# Minibinder edits against Wielerella bovis GcvH

The target is the glycine cleavage system protein GcvH from Wielerella bovis.

Target sequence: MMSQIPENLAYTAEHQWLRTETNGIATIGITDYAQETLGDIIFVELPKIGDFLSAQQHAATVESVKSASDVYCPVAGEVVAINTALLDAPELANSQAYDTGWFFQIRPSADADFAALLTAEQYAKEIDE

Starting binder sequence: SEEESEERSVERVVEVLRKYLGAGDPDRAVREFRRIFREFIRNNPDMEDKDLAKFLRRLARFFIRRLRQYLARQQ

Backbone model:
């Protein structure tokens, strides 16, 4: 099955996706490619609401049967929400990576650099190696 | 057996929660839970990943519920 890469998201080379919501909040999760590579996800650690994160700062950890992976914040911002459903059902990151399997939300800083993020096309080339 | 290994892991998680939440050290409780989680995988090399994930997710849910109850009481 081919990895899905929705056109309406921004991406990082470290396999995070970012969706900017209509209210300006950014929602962050891991890509379909990342969850496929990790296998069955068992446990996640999420950031604390109120944390101020820089671009590329470690924000979360994912533990699978096979390995652990770090999740980085794509742009600078303050954590305003975490997905508590993911704490109870980490398999949502496997089955619903771009929907109910989101990890956390930030309020981006005024100087957040969205232009540094990859488009879906650029990300597809990144994982095609 | 797998059943005995599963029972031992549950007992160890209960002990971790009692010991480290009782001591007010939730970060250590998480670290010790992760150790139990990896030991279970190592001790059951013949279990398929699907079966490992099924049990370990249940164990993690139990741990997380107890940890969140503890944290809620600290408010």
């Amino acid at each position: 099955m081919m990895s899905q890469i929705p056109e309406n998201l921004a991406y990082t080379a470290e396999h995070q996706w970012l969706r900017t919501e209509t209210n300006g909040i950014a929602t962050i999760g891991i890509t379909d490619y990342a969850q496929e590579t990790l296998g069955d996800i068992i446990f996640v650690e999420l950031p604390k609401i109120g944390d101020f994160l820089s671009a590329q700062q470690h924000a979360a950890t994912v533990e699978s049967v096979k390995s652990a992976s770090d999740v980085y914040c794509p742009v600078a911002g303050e954590v305003v929400a975490i997905n508590t459903a993911l704490l109870d059902a980490p398999e949502l990151a496997n089955s619903q990576a771009y929907d109910t399997g989101w990890f956390f939300q930030i309020r981006p800083s005024a100087d957040a650099d969205f232009a540094a993020l990859l488009t879906a096309e650029q990300y597809a080339k990144e994982i095609d190696e | 057996s797998e059943e005995e290994s599963e029972e031992r892991s549950v007992e160890r998680v209960v002990e971790v929660l009692r010991k480290y939440l009782g001591a007010g050290d939730p970060d250590r409780a998480v670290r010790e839970f992760r150790r139990i989680f990896r030991e279970f995988i190592r001790n059951n090399p013949d279990m398929e990943d699907k079966d490992l994930a099924k049990f370990l997710r249940r164990l993690a849910r139990f741990f997380i519920r107890r940890l969140r109850q503890y944290l809620a009481r600290q408010q």

All structures and outcomes here are computed, and none has been tested experimentally.

## F33G+R57Y

The first candidate, F33G+R57Y, is predicted to be highly damaging, and the model cannot place it reliably. In the starting binder, Phe33 (helix 2) rests against target Phe43. Arg57 (helix 3) forms salt bridges with target Asp40 and Glu91, hydrogen-bonds to Asn94 and the Ile41 backbone, and lies against Ile42. Glycine removes a hydrophobic ring and tyrosine a charge, so either edit could be responsible.

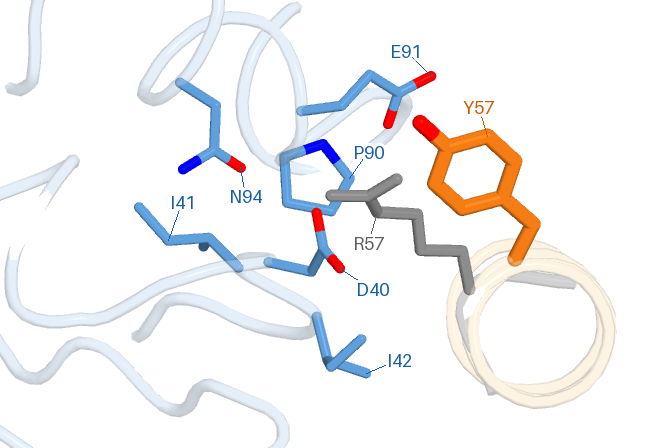
R57Y overlaid on the parent pose near target Asp40, Glu91 and Asn94, with the old side chain gray, the new one orange and target residues blue. Throughout, dashed lines are the polar contacts of just the one model drawn; some don't hold up in repeat predictions, and the text doesn't count them.

## R38E

R38E is predicted to destabilize the complex severely. Binder Arg38, in helix 2, pairs with target Glu63 and hydrogen-bonds to the backbone of Ser64, Val65 and Ser67. The candidate has no dependable binding mode, plausibly because glutamate repels Glu63 and cannot donate those bonds.

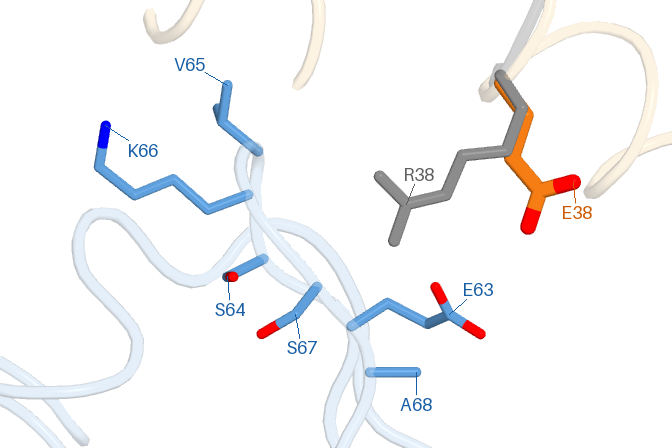
R38E overlaid on the parent pose near target Glu63, Ser64, Val65 and Ser67.

## R57D

With R57D, predicted affinity decreases sharply and the binder's position becomes uncertain. Aspartate probably falls short of the hydrogen-bond partners of binder Arg57, and it brings negative charge toward target Asp40 and Glu91.

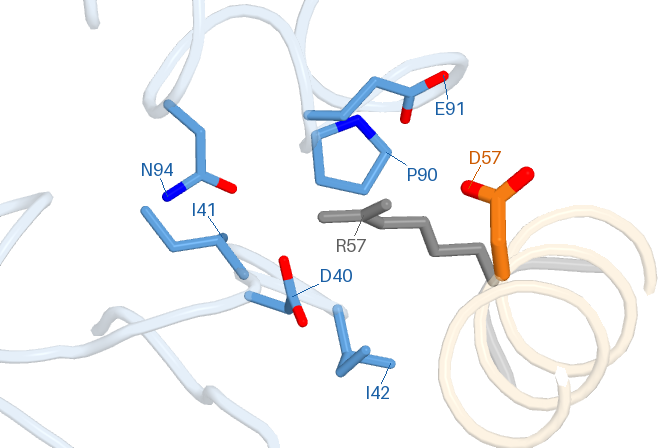
R57D overlaid on the parent pose near target Asp40, Ile41, Glu91 and Asn94.

## D46G+A60N

D46G+A60N is predicted to be advantageous and becomes the parent sequence. Binder position 46, in a loop, makes no lasting target contact as either residue. In helix 3, Ala60 touches target Phe43, whereas Asn60 hydrogen-bonds to the backbone of target Leu87. Elsewhere, binder Phe37 loses contact with target Glu63, and binder Arg38 and Arg61 lose their bonds to the target backbone at Ser67 and Asp88, respectively. The new bond may account for the gain, but the edits are not tested separately.

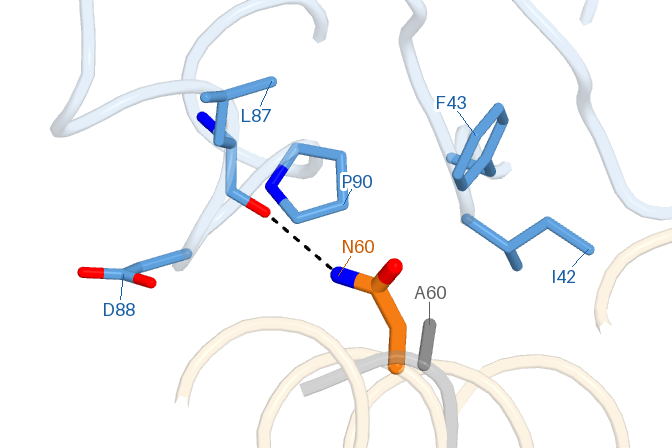
A60N beside target Phe43, Leu87 and Pro90.

## N60M

The predicted effect of N60M is strongly negative, with no credible placement on the target. Methionine cannot reproduce the bond from binder Asn60 to the target Leu87 backbone, and its longer side chain may crowd the site.

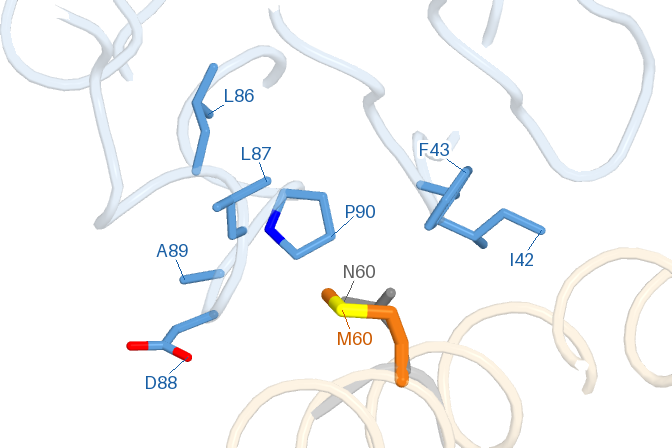
N60M beside target Phe43, Leu87 and Pro90.

## R57Y+N60Q

R57Y+N60Q is far inferior to the parent sequence by the score, and its docking is unresolved. Tyrosine removes the salt bridges of binder Arg57, while glutamine extends the amide of binder Asn60 by one carbon, perhaps misaligning it with target Leu87. Their separate effects are unknown.

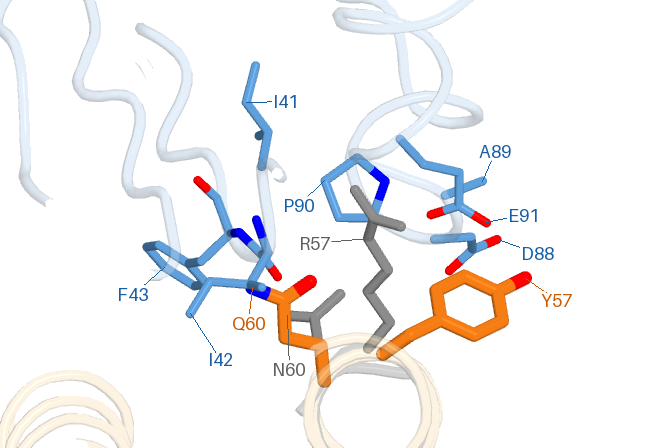
R57Y+N60Q overlaid on the parent pose near target Ile42, Phe43, Pro90 and Glu91.

## R34E

Predicted affinity decreases greatly with R34E. Binder Arg34, in helix 2, lies against target Phe43 and forms salt bridges with Glu45 and Glu63. Glutamate would face two like charges, which probably explains why the model finds no reliable arrangement.

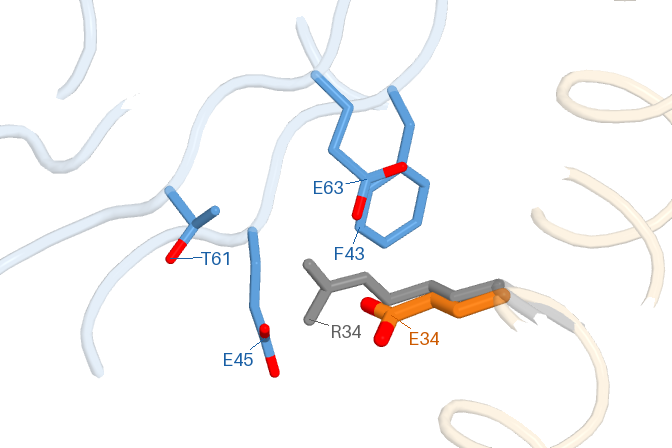
R34E overlaid on the parent pose near target Phe43, Glu45 and Glu63.

## R38G+R57N

R38G+R57N is predicted to be very damaging and leaves the binding mode undefined. In the parent sequence, Arg38 engages target Glu63 and the Ser64 backbone, and Arg57 engages target Asp40 and Glu91. Neither replacement can form a salt bridge, so both helices presumably lose an anchor.

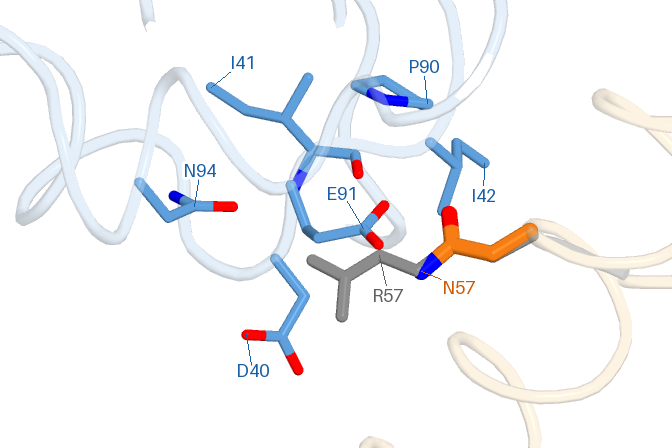
R57N beside target Asp40, Ile41, Glu91 and Asn94.

## R38K+A53K

For R38K+A53K, the predicted effect is strongly negative and no trustworthy pose emerges. Lysine keeps the charge of binder Arg38 but offers a different hydrogen-bonding geometry to target Glu63 and Ser64. Binder Ala53, in helix 3, sits against target Asp40, where lysine may be too large despite its complementary charge. Either change could be the cause.

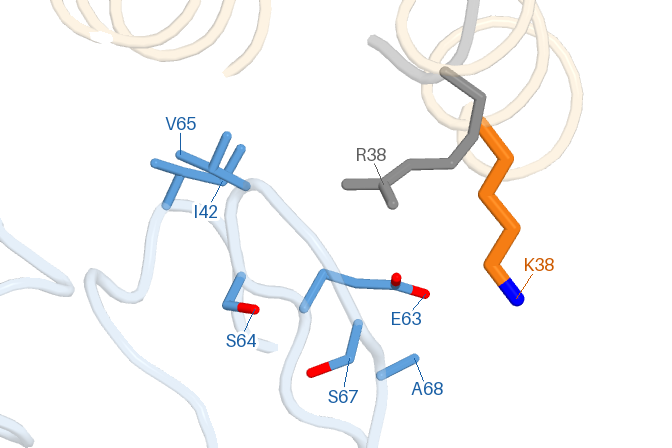
R38K beside target Glu63, Ser64, Val65 and Ser67.

## I41V

I41V is predicted to destabilize the complex greatly. Binder Ile41, in helix 2, nestles against target Val65, which the shorter valine only grazes. Losing one carbon has a large effect, suggesting that this hydrophobic contact needs a close fit.

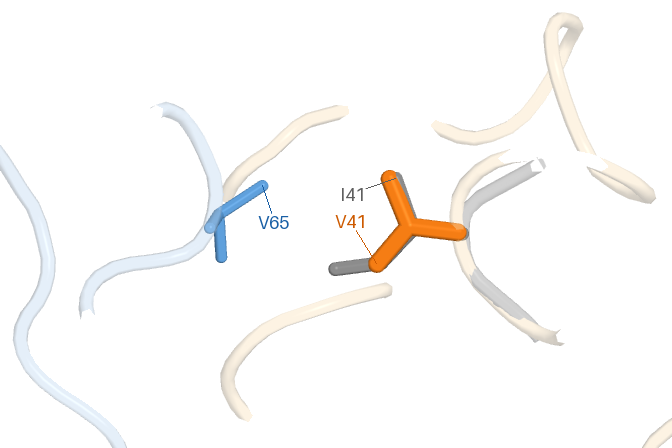
I41V beside target Val65.

## A53W+R68W

The candidate A53W+R68W is far inferior by the score and cannot be positioned with confidence. Both edits lie in binder helix 3. One puts a bulky ring where Ala53 meets target Asp40, and the other removes the salt bridge from Arg68 to target Asp88. Crowding, lost charge pairing or both may be responsible.

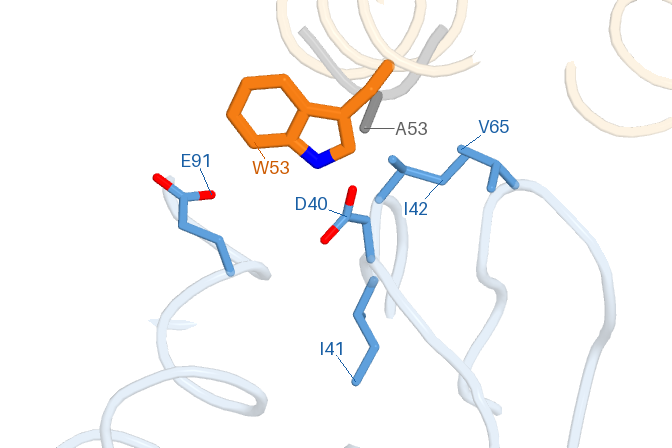
A53W beside target Asp40, Ile42 and Val65.

## V30K+R34M

Predicted affinity decreases with V30K+R34M, two edits in binder helix 2. Val30 only brushes target Phe43 and Glu45, and Lys30 makes no persistent contact. Met34 lies against target Phe43 and Glu63 but lacks the salt bridges of Arg34. That loss is a likely cause, although it is not isolated, and a new bond from binder Arg68 to the target Thr84 backbone does not rescue the candidate.

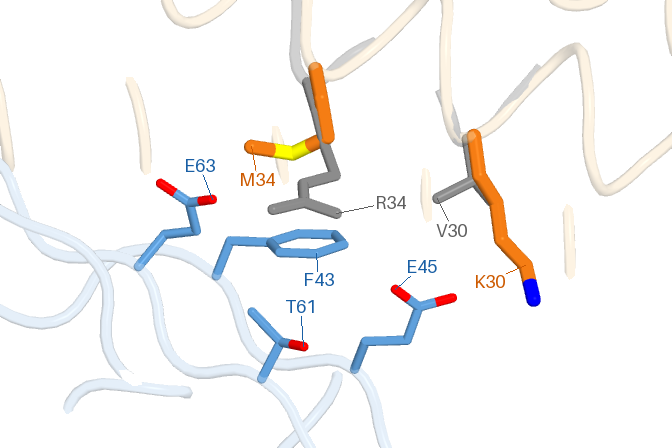
V30K+R34M beside target Phe43, Glu45 and Glu63.

## N60I

N60I is predicted to be severely damaging, leaving no well-defined complex. Isoleucine lacks the amide through which binder Asn60 bonds to target Leu87, and branching close to the backbone may fit poorly here.

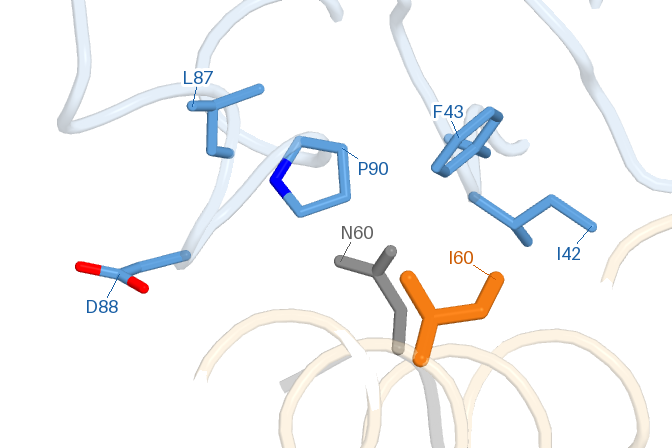
N60I beside target Phe43, Leu87 and Pro90.

## N60L

The predicted effect of N60L is negative. Binder Leu60 trades the hydrogen bond to target Leu87 for nonpolar contacts with Phe43 and Pro90. Binder Arg68 gains a bond to the target Thr84 backbone, but binder Phe37, Arg57 and Ile64 lose their contacts with target Phe43, Asp40 and Leu87, respectively. Leucine resembles asparagine in shape, which may explain why it fares less badly than methionine or isoleucine.

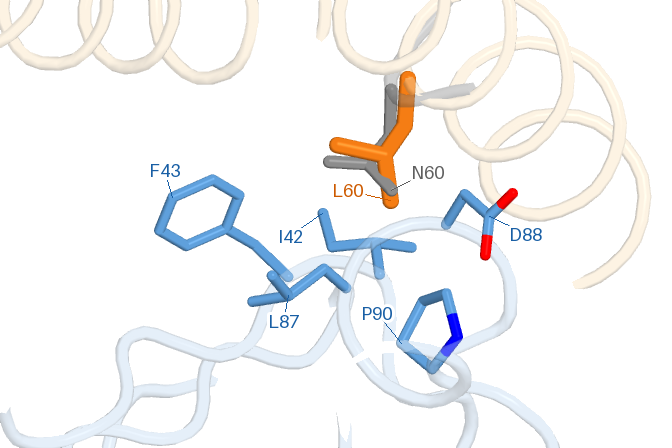
N60L beside target Phe43, Leu87 and Pro90.

## N43D+I64Q

N43D+I64Q is predicted to stabilize the complex greatly and becomes the parent sequence. Binder position 43, in helix 2, has no consistent target contact before or after. In helix 3, Gln64 lies against target Leu87 as Ile64 does, and binder Arg57 loses its salt bridge with target Asp40. These contacts do not explain the gain, and neither edit can be credited alone.

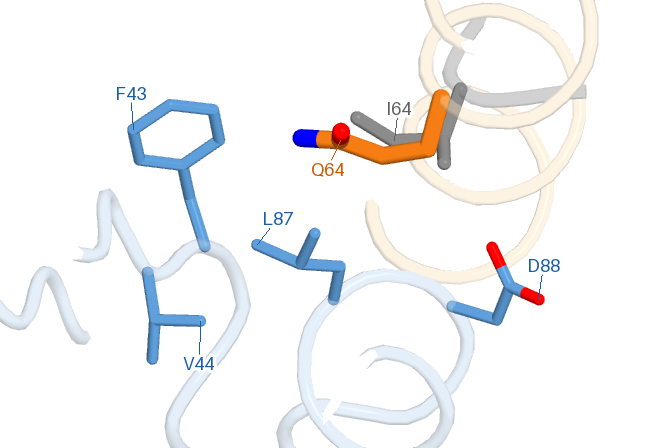
I64Q beside target Phe43, Leu87 and Asp88.

## F37N

With F37N, predicted affinity increases, and the edit is carried forward. Binder Phe37, in helix 2, touches target Ile42 and Phe43, while Asn37 keeps only the Ile42 contact. The smaller residue might let the helix settle more comfortably, but no new contact accounts for the improvement.

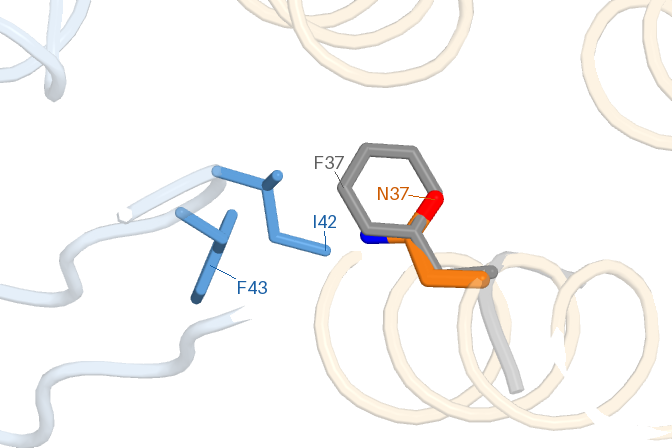
F37N beside target Ile42 and Phe43.

## Final design and target preferences

The best design carries F37N+N43D+D46G+A60N+I64Q. It is far superior to the starting binder by the score, and its interface is predicted with confidence.

Final binder sequence: SEEESEERSVERVVEVLRKYLGAGDPDRAVREFRRINREFIRDNPGMEDKDLAKFLRRLNRFFQRRLRQYLARQQ

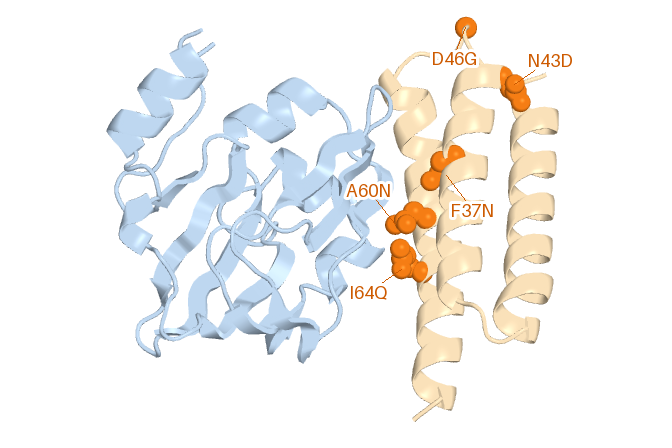
The final complex, with the target pale blue, the binder pale orange and side chains that differ from the start as orange spheres.

The predictions favor two helices that cover a hydrophobic patch on the target and present arginines to the acidic residues around it. Binder Phe33 meets target Phe43, binder Asn37 and Leu56 meet target Ile42, and binder Ile41, Asp49 and Leu52 meet target Val65. Binder position 41 prefers isoleucine to valine, while position 37 does better with asparagine than with an aromatic ring.

Binder Arg34 pairs with target Glu45 and Glu63, binder Arg57 with target Glu91, and binder Arg68 with target Asp88. Arg57 also hydrogen-bonds to target Asn94 and the Ile41 backbone. Binder Arg38 is worth retaining because every candidate that replaces it fares much worse, although it is not among the final contacts. Near target Leu87, the predictions favor binder Asn60 for its backbone hydrogen bond, with Gln64 alongside, whose benefit is seen only together with Asp43.

The clearest changes to avoid are acidic residues at binder positions 34, 38 and 57, valine at 41, and large hydrophobic side chains at 60. Bulky residues at binder position 53 also look unfavorable, though that evidence comes only from paired edits.